The binder covered a patch of an ASCH domain-containing protein from Desulfovibrionaceae where several strands and helices met loops rich in lysine and arginine, with aromatic side chains exposed among the charges.

Target: MKKERPLFMTLKTEHYMPFRSGEKRYEIRPYGARWNEETCRIGRLASVSHGYQKKGRLIRVVTDFKKISGSLLMEADKVAVKAIWGAEALEKEYALTYC

Starting nanobody: QVQLVESGGGLVQPGGSLRLSCAASRSISRIYIVGWYRQAPGKERESVASHFIDGSTDYADSVKGRFTISRDNAKNTVYLQMNSLKPEDTAVYYCTTDDDEDPELSWGQGTQVTVSS

Co-folded model of the target and the binder:
Amino acid sequence: MKKERPLFMTLKTEHYMPFRSGEKRYEIRPYGARWNEETCRIGRLASVSHGYQKKGRLIRVVTDFKKISGSLLMEADKVAVKAIWGAEALEKEYALTYC
Amino acid sequence: QVQLVESGGGLVQPGGSLRLSCAASRSISRIYIVGWYRQAPGKERESVASHFIDGSTDYADSVKGRFTISRDNAKNTVYLQMNSLKPEDTAVYYCTTDDDEDPELSWGQGTQVTVSS
């Protein structure tokens, strides 16, 4: 059987700090082979990392997962995904991983 | 998966400069984060620099102000410009991306940087 490691979630500073404080409870990534129902399985441990730094990594448990169209995201999330993935971001599907 | 090949290391004197390259096997323009790690003999691997898809960067305190990470999407290459090198920078340097589920388990041969008088 394949050994299961924590889901590795890299965050830039402005997203990591709210996650650490508890203000942010989910992360948004493009839905696909890296981010899907199997890789983000409920009950899997997640390592929330500040970039690639080992210091300060948060250990969480995946509590929920949603596949959602970019056009159906909350407005603040639409702004964030466009800033990160560009103008065509709302035409894609996203993995919302709660932990 | 993206395959990564590091190059550009060498022997330099303190105060010198080197530019490391990391050639990617396919486009890196949509990769969320790329980065450089290093590992000195007898020490744990440590993060050196990260470059996010939106252009923001992060550096270890020990290299801040001396090292600059960048990526050239047209050449599918990640760079680490290292200036004002110190003996403490001696290590094997590795590049990584988050295209793999766990980049800490997937790293190449690296490129040796040796800083000594």

Numbering runs sequentially along each chain, with no antibody scheme. All structures and all verdicts on binding came from computation, not measurement. Each candidate was built on the best design so far, the reference, and compared with it.

The first candidate combined S56E and D98K, and with these in place the binder was predicted to bind far worse. Binder S56 had only grazed target K12, but D98, in CDR3, had formed a salt bridge with target R29. The variant could not be placed reliably. Lysine facing arginine was a likely problem, though neither swap was tried alone.

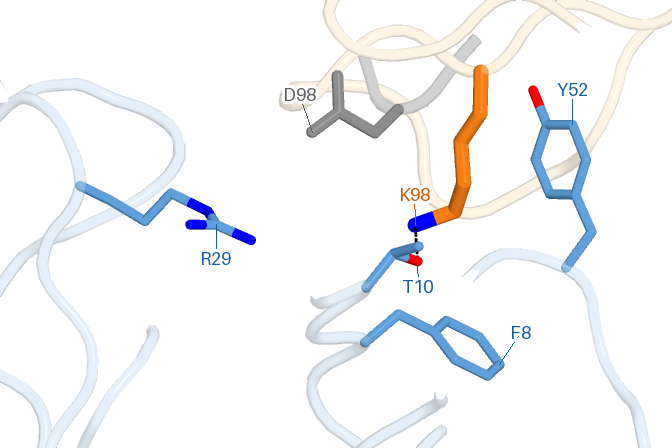
D98K near target F8, T10, R29 and Y52, with the old side chain gray, the new one orange and target residues blue. Each close-up shows one of several predicted models, with close polar atoms joined by dashes; the text follows the consensus of the predictions, so the two can differ.

The binder bearing D100E and P103D was predicted to stick less well than the reference. In CDR3, D100 had brushed target R34 and P103 had rested on target F8. No dependable pose emerged, but trading a rigid, nonpolar ring for a charge may have been costly.

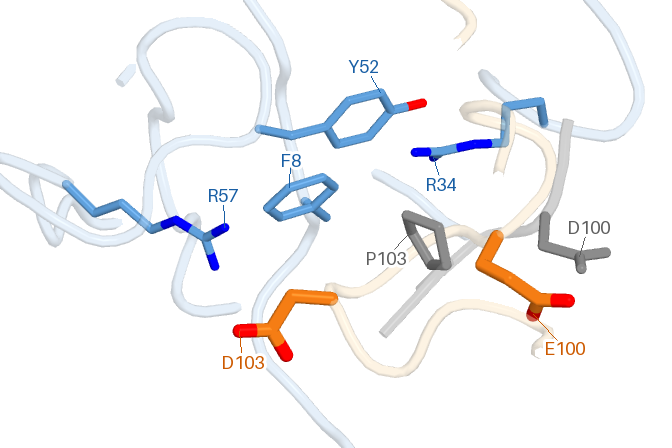
P103D and D100E laid onto the earlier pose, with target F8, R34, Y52 and R57.

As a variant of the reference, S50T with P103I was a weaker binder in the model. S50, in CDR2, had lightly touched target Y52. Isoleucine kept position 103 nonpolar, yet the pose was uncertain, so either proline's shape or serine's small size may have mattered.

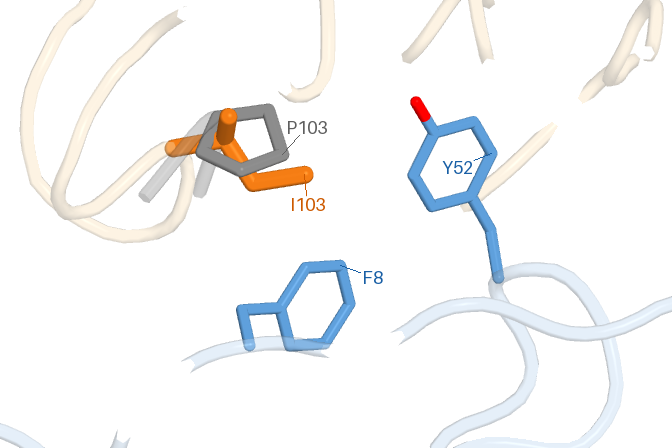
P103I with target F8 and Y52.

With G35A and E104R in place, predicted binding fell. Binder G35 had made slight contact with target Y52, and E104 with target K54. The complex was unresolved, leaving crowding or charge repulsion as possible causes.

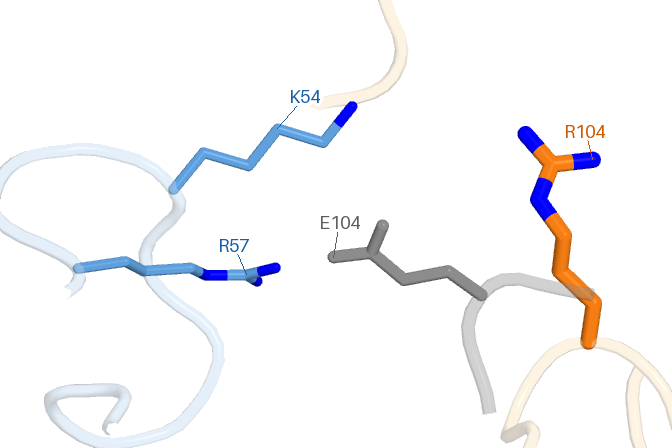
E104R laid onto the earlier pose, with target K54 and R57.

The binder bearing S50L alone was expected to hold the target less well. It had no trustworthy pose, and I inferred that the space beside target Y52 suited serine better than a bulkier, greasy side chain.

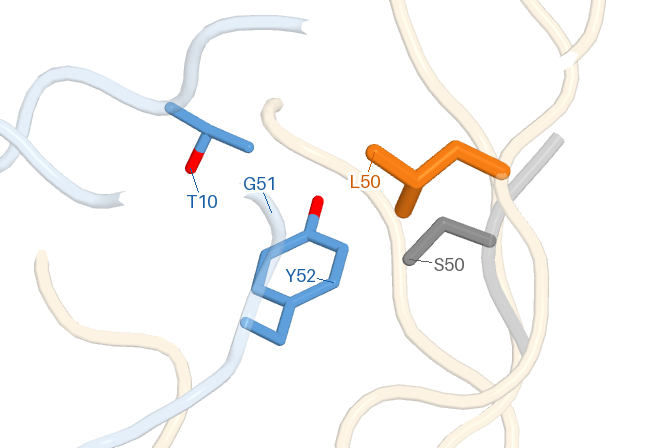
S50L with target T10, G51 and Y52.

Y32Q with D54P made a weaker predicted binder. Y32, in CDR1, had lain against target R29, while D54, in CDR2, had formed a salt bridge with target K12. The swaps removed both ring and charge, and no clear binding mode remained.

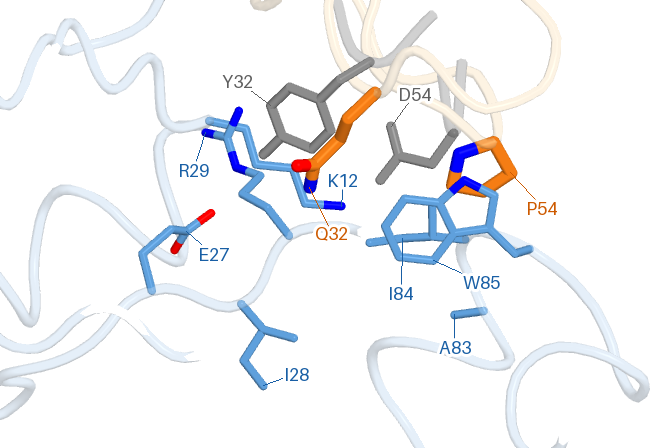
Y32Q and D54P with target K12, E27, R29, I84 and W85.

With R30G and Y32F in place, the binder was predicted to bind worse. Binder R30 had hydrogen-bonded to the backbone of target W85, which glycine has no side chain to reach, and phenylalanine lacked Y32's hydroxyl. The uncertain pose could not separate these losses.

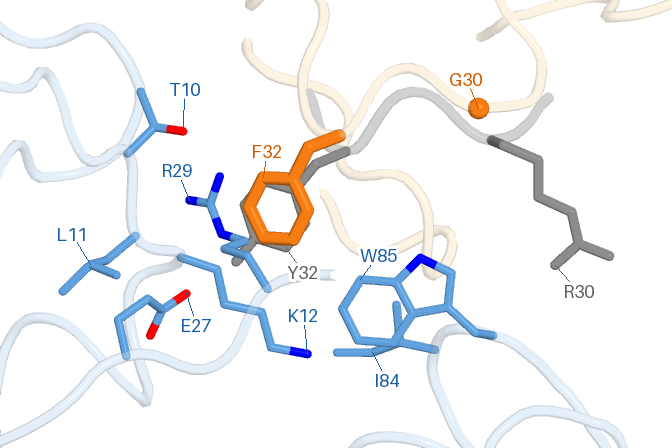
Y32F and R30G with target K12, E27, R29, I84 and W85.

The binder bearing V34A and S56D was predicted to stick better, and became the reference. Position 34 still only skimmed target Y52, and D56 had no consistent partner, so the local contacts did not explain the gain. Elsewhere, binder Y32 reached target K12, binder E44 paired with target K54, and D98 hydrogen-bonded to target T10. A few CDR3 contacts were lost, including P103's with target F8.

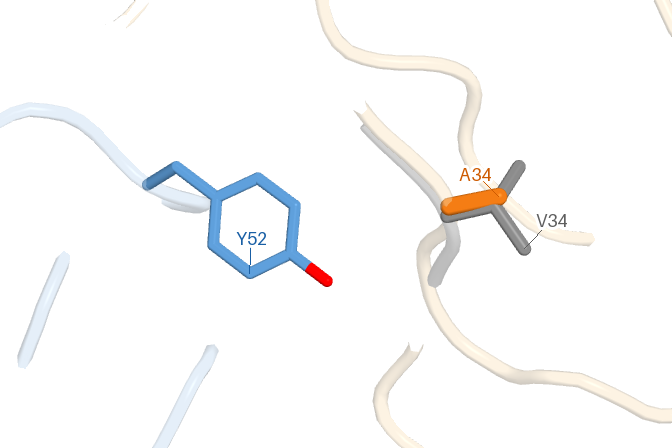
V34A with target Y52.

As a variant of this reference, Y32R was a far weaker binder by prediction. The tyrosine had nestled among target L11, K12, R29 and W85. Arginine gave no credible pose, perhaps because it removed the ring and put positive charge between basic residues.

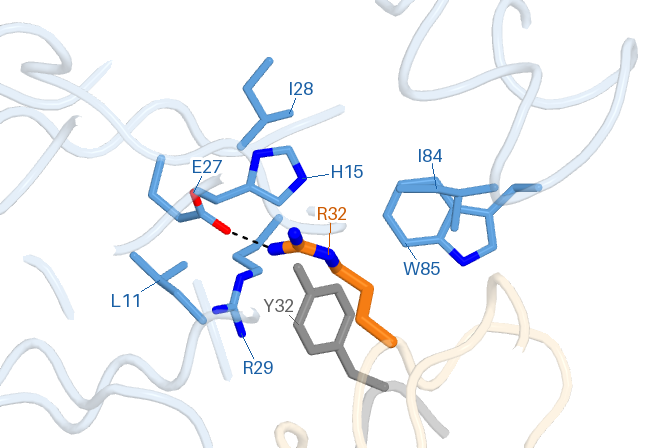
Y32R with target L11, E27, R29, I84 and W85.

With Y32N in place, modelled binding was also far worse, and the pose unsettled. Asparagine is neutral, which suggested that losing tyrosine's broad surface was damaging even without repulsion.

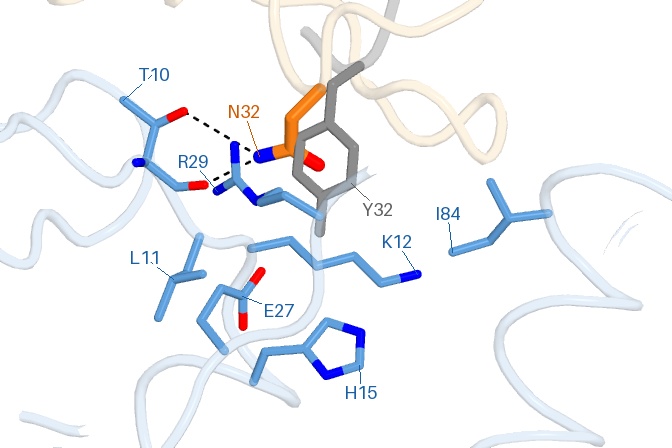
Y32N with target L11, K12, E27, R29 and I84.

The binder bearing Y32I and F52L was expected to stick far less well. Binder F52 had leaned on target K12 and G51. The complex could not be modelled convincingly, hinting that aliphatic side chains were poor substitutes for at least one of these rings.

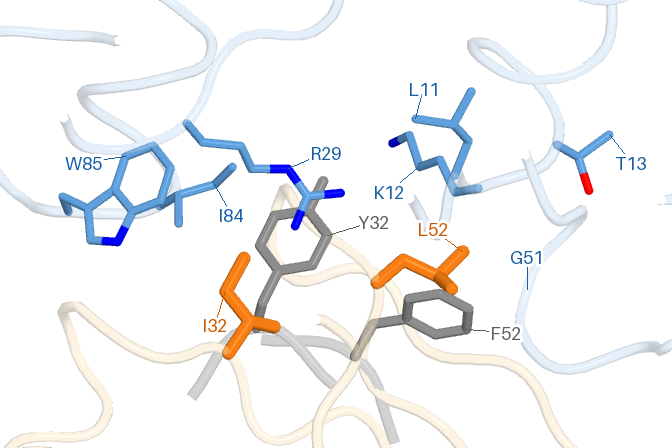
Y32I and F52L with target L11, K12, R29, G51 and W85.

D98R with L105Y produced a far weaker predicted binder. D98 had engaged target T10, R29 and R34, and binder L105 had sat against target F8. There was no firm pose, and a positive charge at 98 was again the suspect, although the larger tyrosine could have contributed.

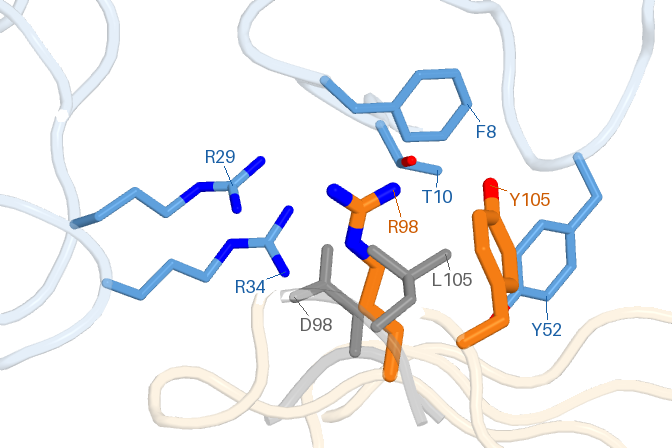
D98R and L105Y with target F8, T10, R29, R34 and Y52.

With D58I in place, the binder was predicted to bind better, and this became the reference. The CDR2 aspartate had hydrogen-bonded to target Q53, whereas isoleucine settled against both H50 and Q53. Nonpolar contact seemed worth more here than that bond. Binder Y32 also reached target I84 and S50 bonded to the backbone of target Y52, while D100 lost a salt bridge with target R29.

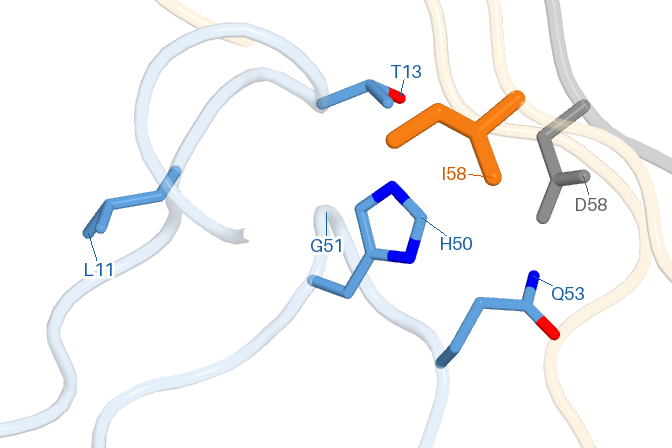
D58I with target L11, T13, H50, G51 and Q53.

The binder bearing S50Y and D54I was predicted to stick far worse. The swaps removed the serine bonded to target Y52 and the acid paired with target K12. No reliable complex formed in the model, and either loss could have been responsible.

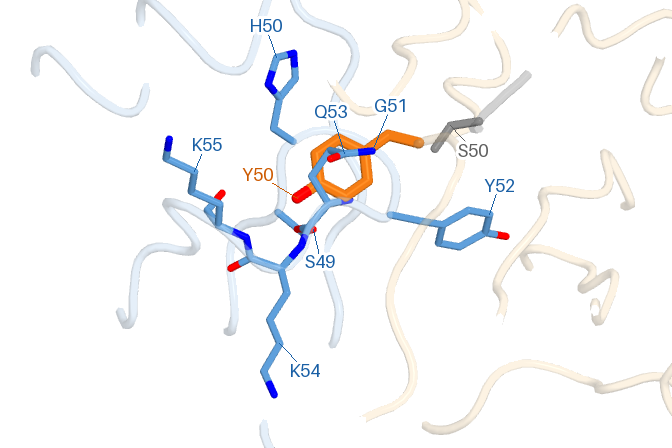
S50Y laid onto the earlier pose, with target H50, G51, Y52 and Q53.

As a variant of the reference, D56A was about equally effective in the computation, and was not kept. Alanine touched target K12 as aspartate had, suggesting that this charge was dispensable. Binder P103 gained contact with target Y52, and binder E44 lost its pairing with target K54.

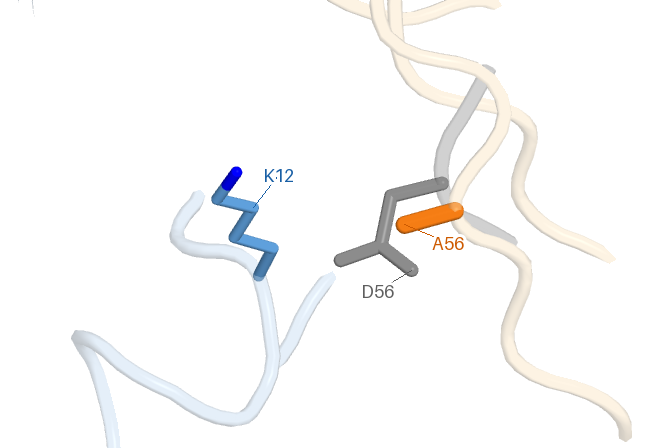
D56A with target K12.

With I31H and D98E in place, predicted binding improved, and both were carried forward. Position 31 had no lasting target contact either way. In that reference, D98 had paired with target R34 and made a backbone hydrogen bond with target Y52. E98 gave up that bond but bridged both R29 and R34 and bonded to T10, while P103's backbone gained a bond to R34. The longer acid was the likelier cause, though it was never isolated.

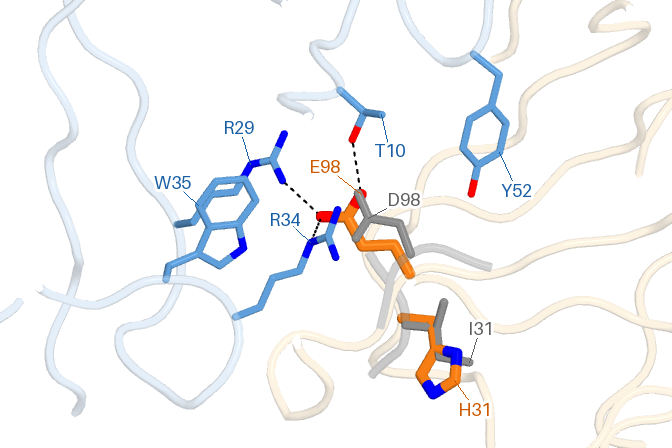
D98E and I31H with target T10, R29, R34, W35 and Y52.

The binder bearing D56G and I58F was expected to stick far worse. D56, by then salt-bridged to target K12 though close to the like-charged E14, gave way to a glycine with no steady contact. F58 touched target H50 and Q53 just as isoleucine had. Since alanine had been tolerated at 56, glycine's flexibility or phenylalanine's bulk seemed likelier causes than lost charge, but the contacts did not settle it.

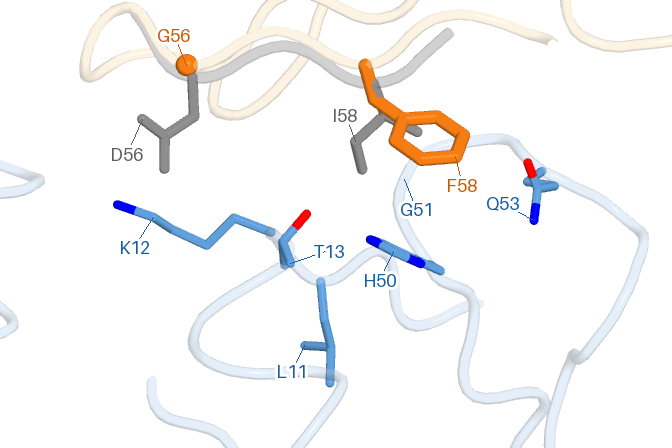
I58F and D56G with target K12, T13, H50, G51 and Q53.

The best design carried I31H, V34A, S56D, D58I and D98E. It had a confidently modelled interface and was predicted to bind far better than the start.

Final nanobody: QVQLVESGGGLVQPGGSLRLSCAASRSISRHYIAGWYRQAPGKERESVASHFIDGDTIYADSVKGRFTISRDNAKNTVYLQMNSLKPEDTAVYYCTTEDDEDPELSWGQGTQVTVSS

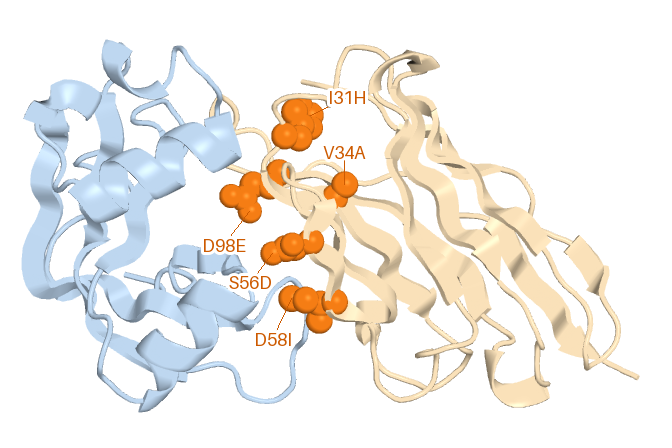
The final complex, with the target pale blue, the binder pale orange and side chains that differ from the start as orange spheres.

Overall, the predictions favored acids facing the target's basic residues: binder E98 at R29 and R34, D54 at K12, and E44 at K54. They favored tyrosine at binder 32, amid target K12, R29, I84 and W85, and isoleucine at 58 against H50 and Q53. Target Y52 was the other hub, surrounded by binder I33, Y37, S47, T96 and a small, hydrogen-bonding S50. Binder F52, I53 and L105 supplied nonpolar cover for target L11, W85 and F8 respectively, while 56 accepted aspartate or alanine.

The clearest things to avoid were replacing Y32 and enlarging S50. Positive charge at 98, replacing D54, F52 or P103, and pairing G56 with F58 also looked unfavorable, though that evidence came only from combined swaps.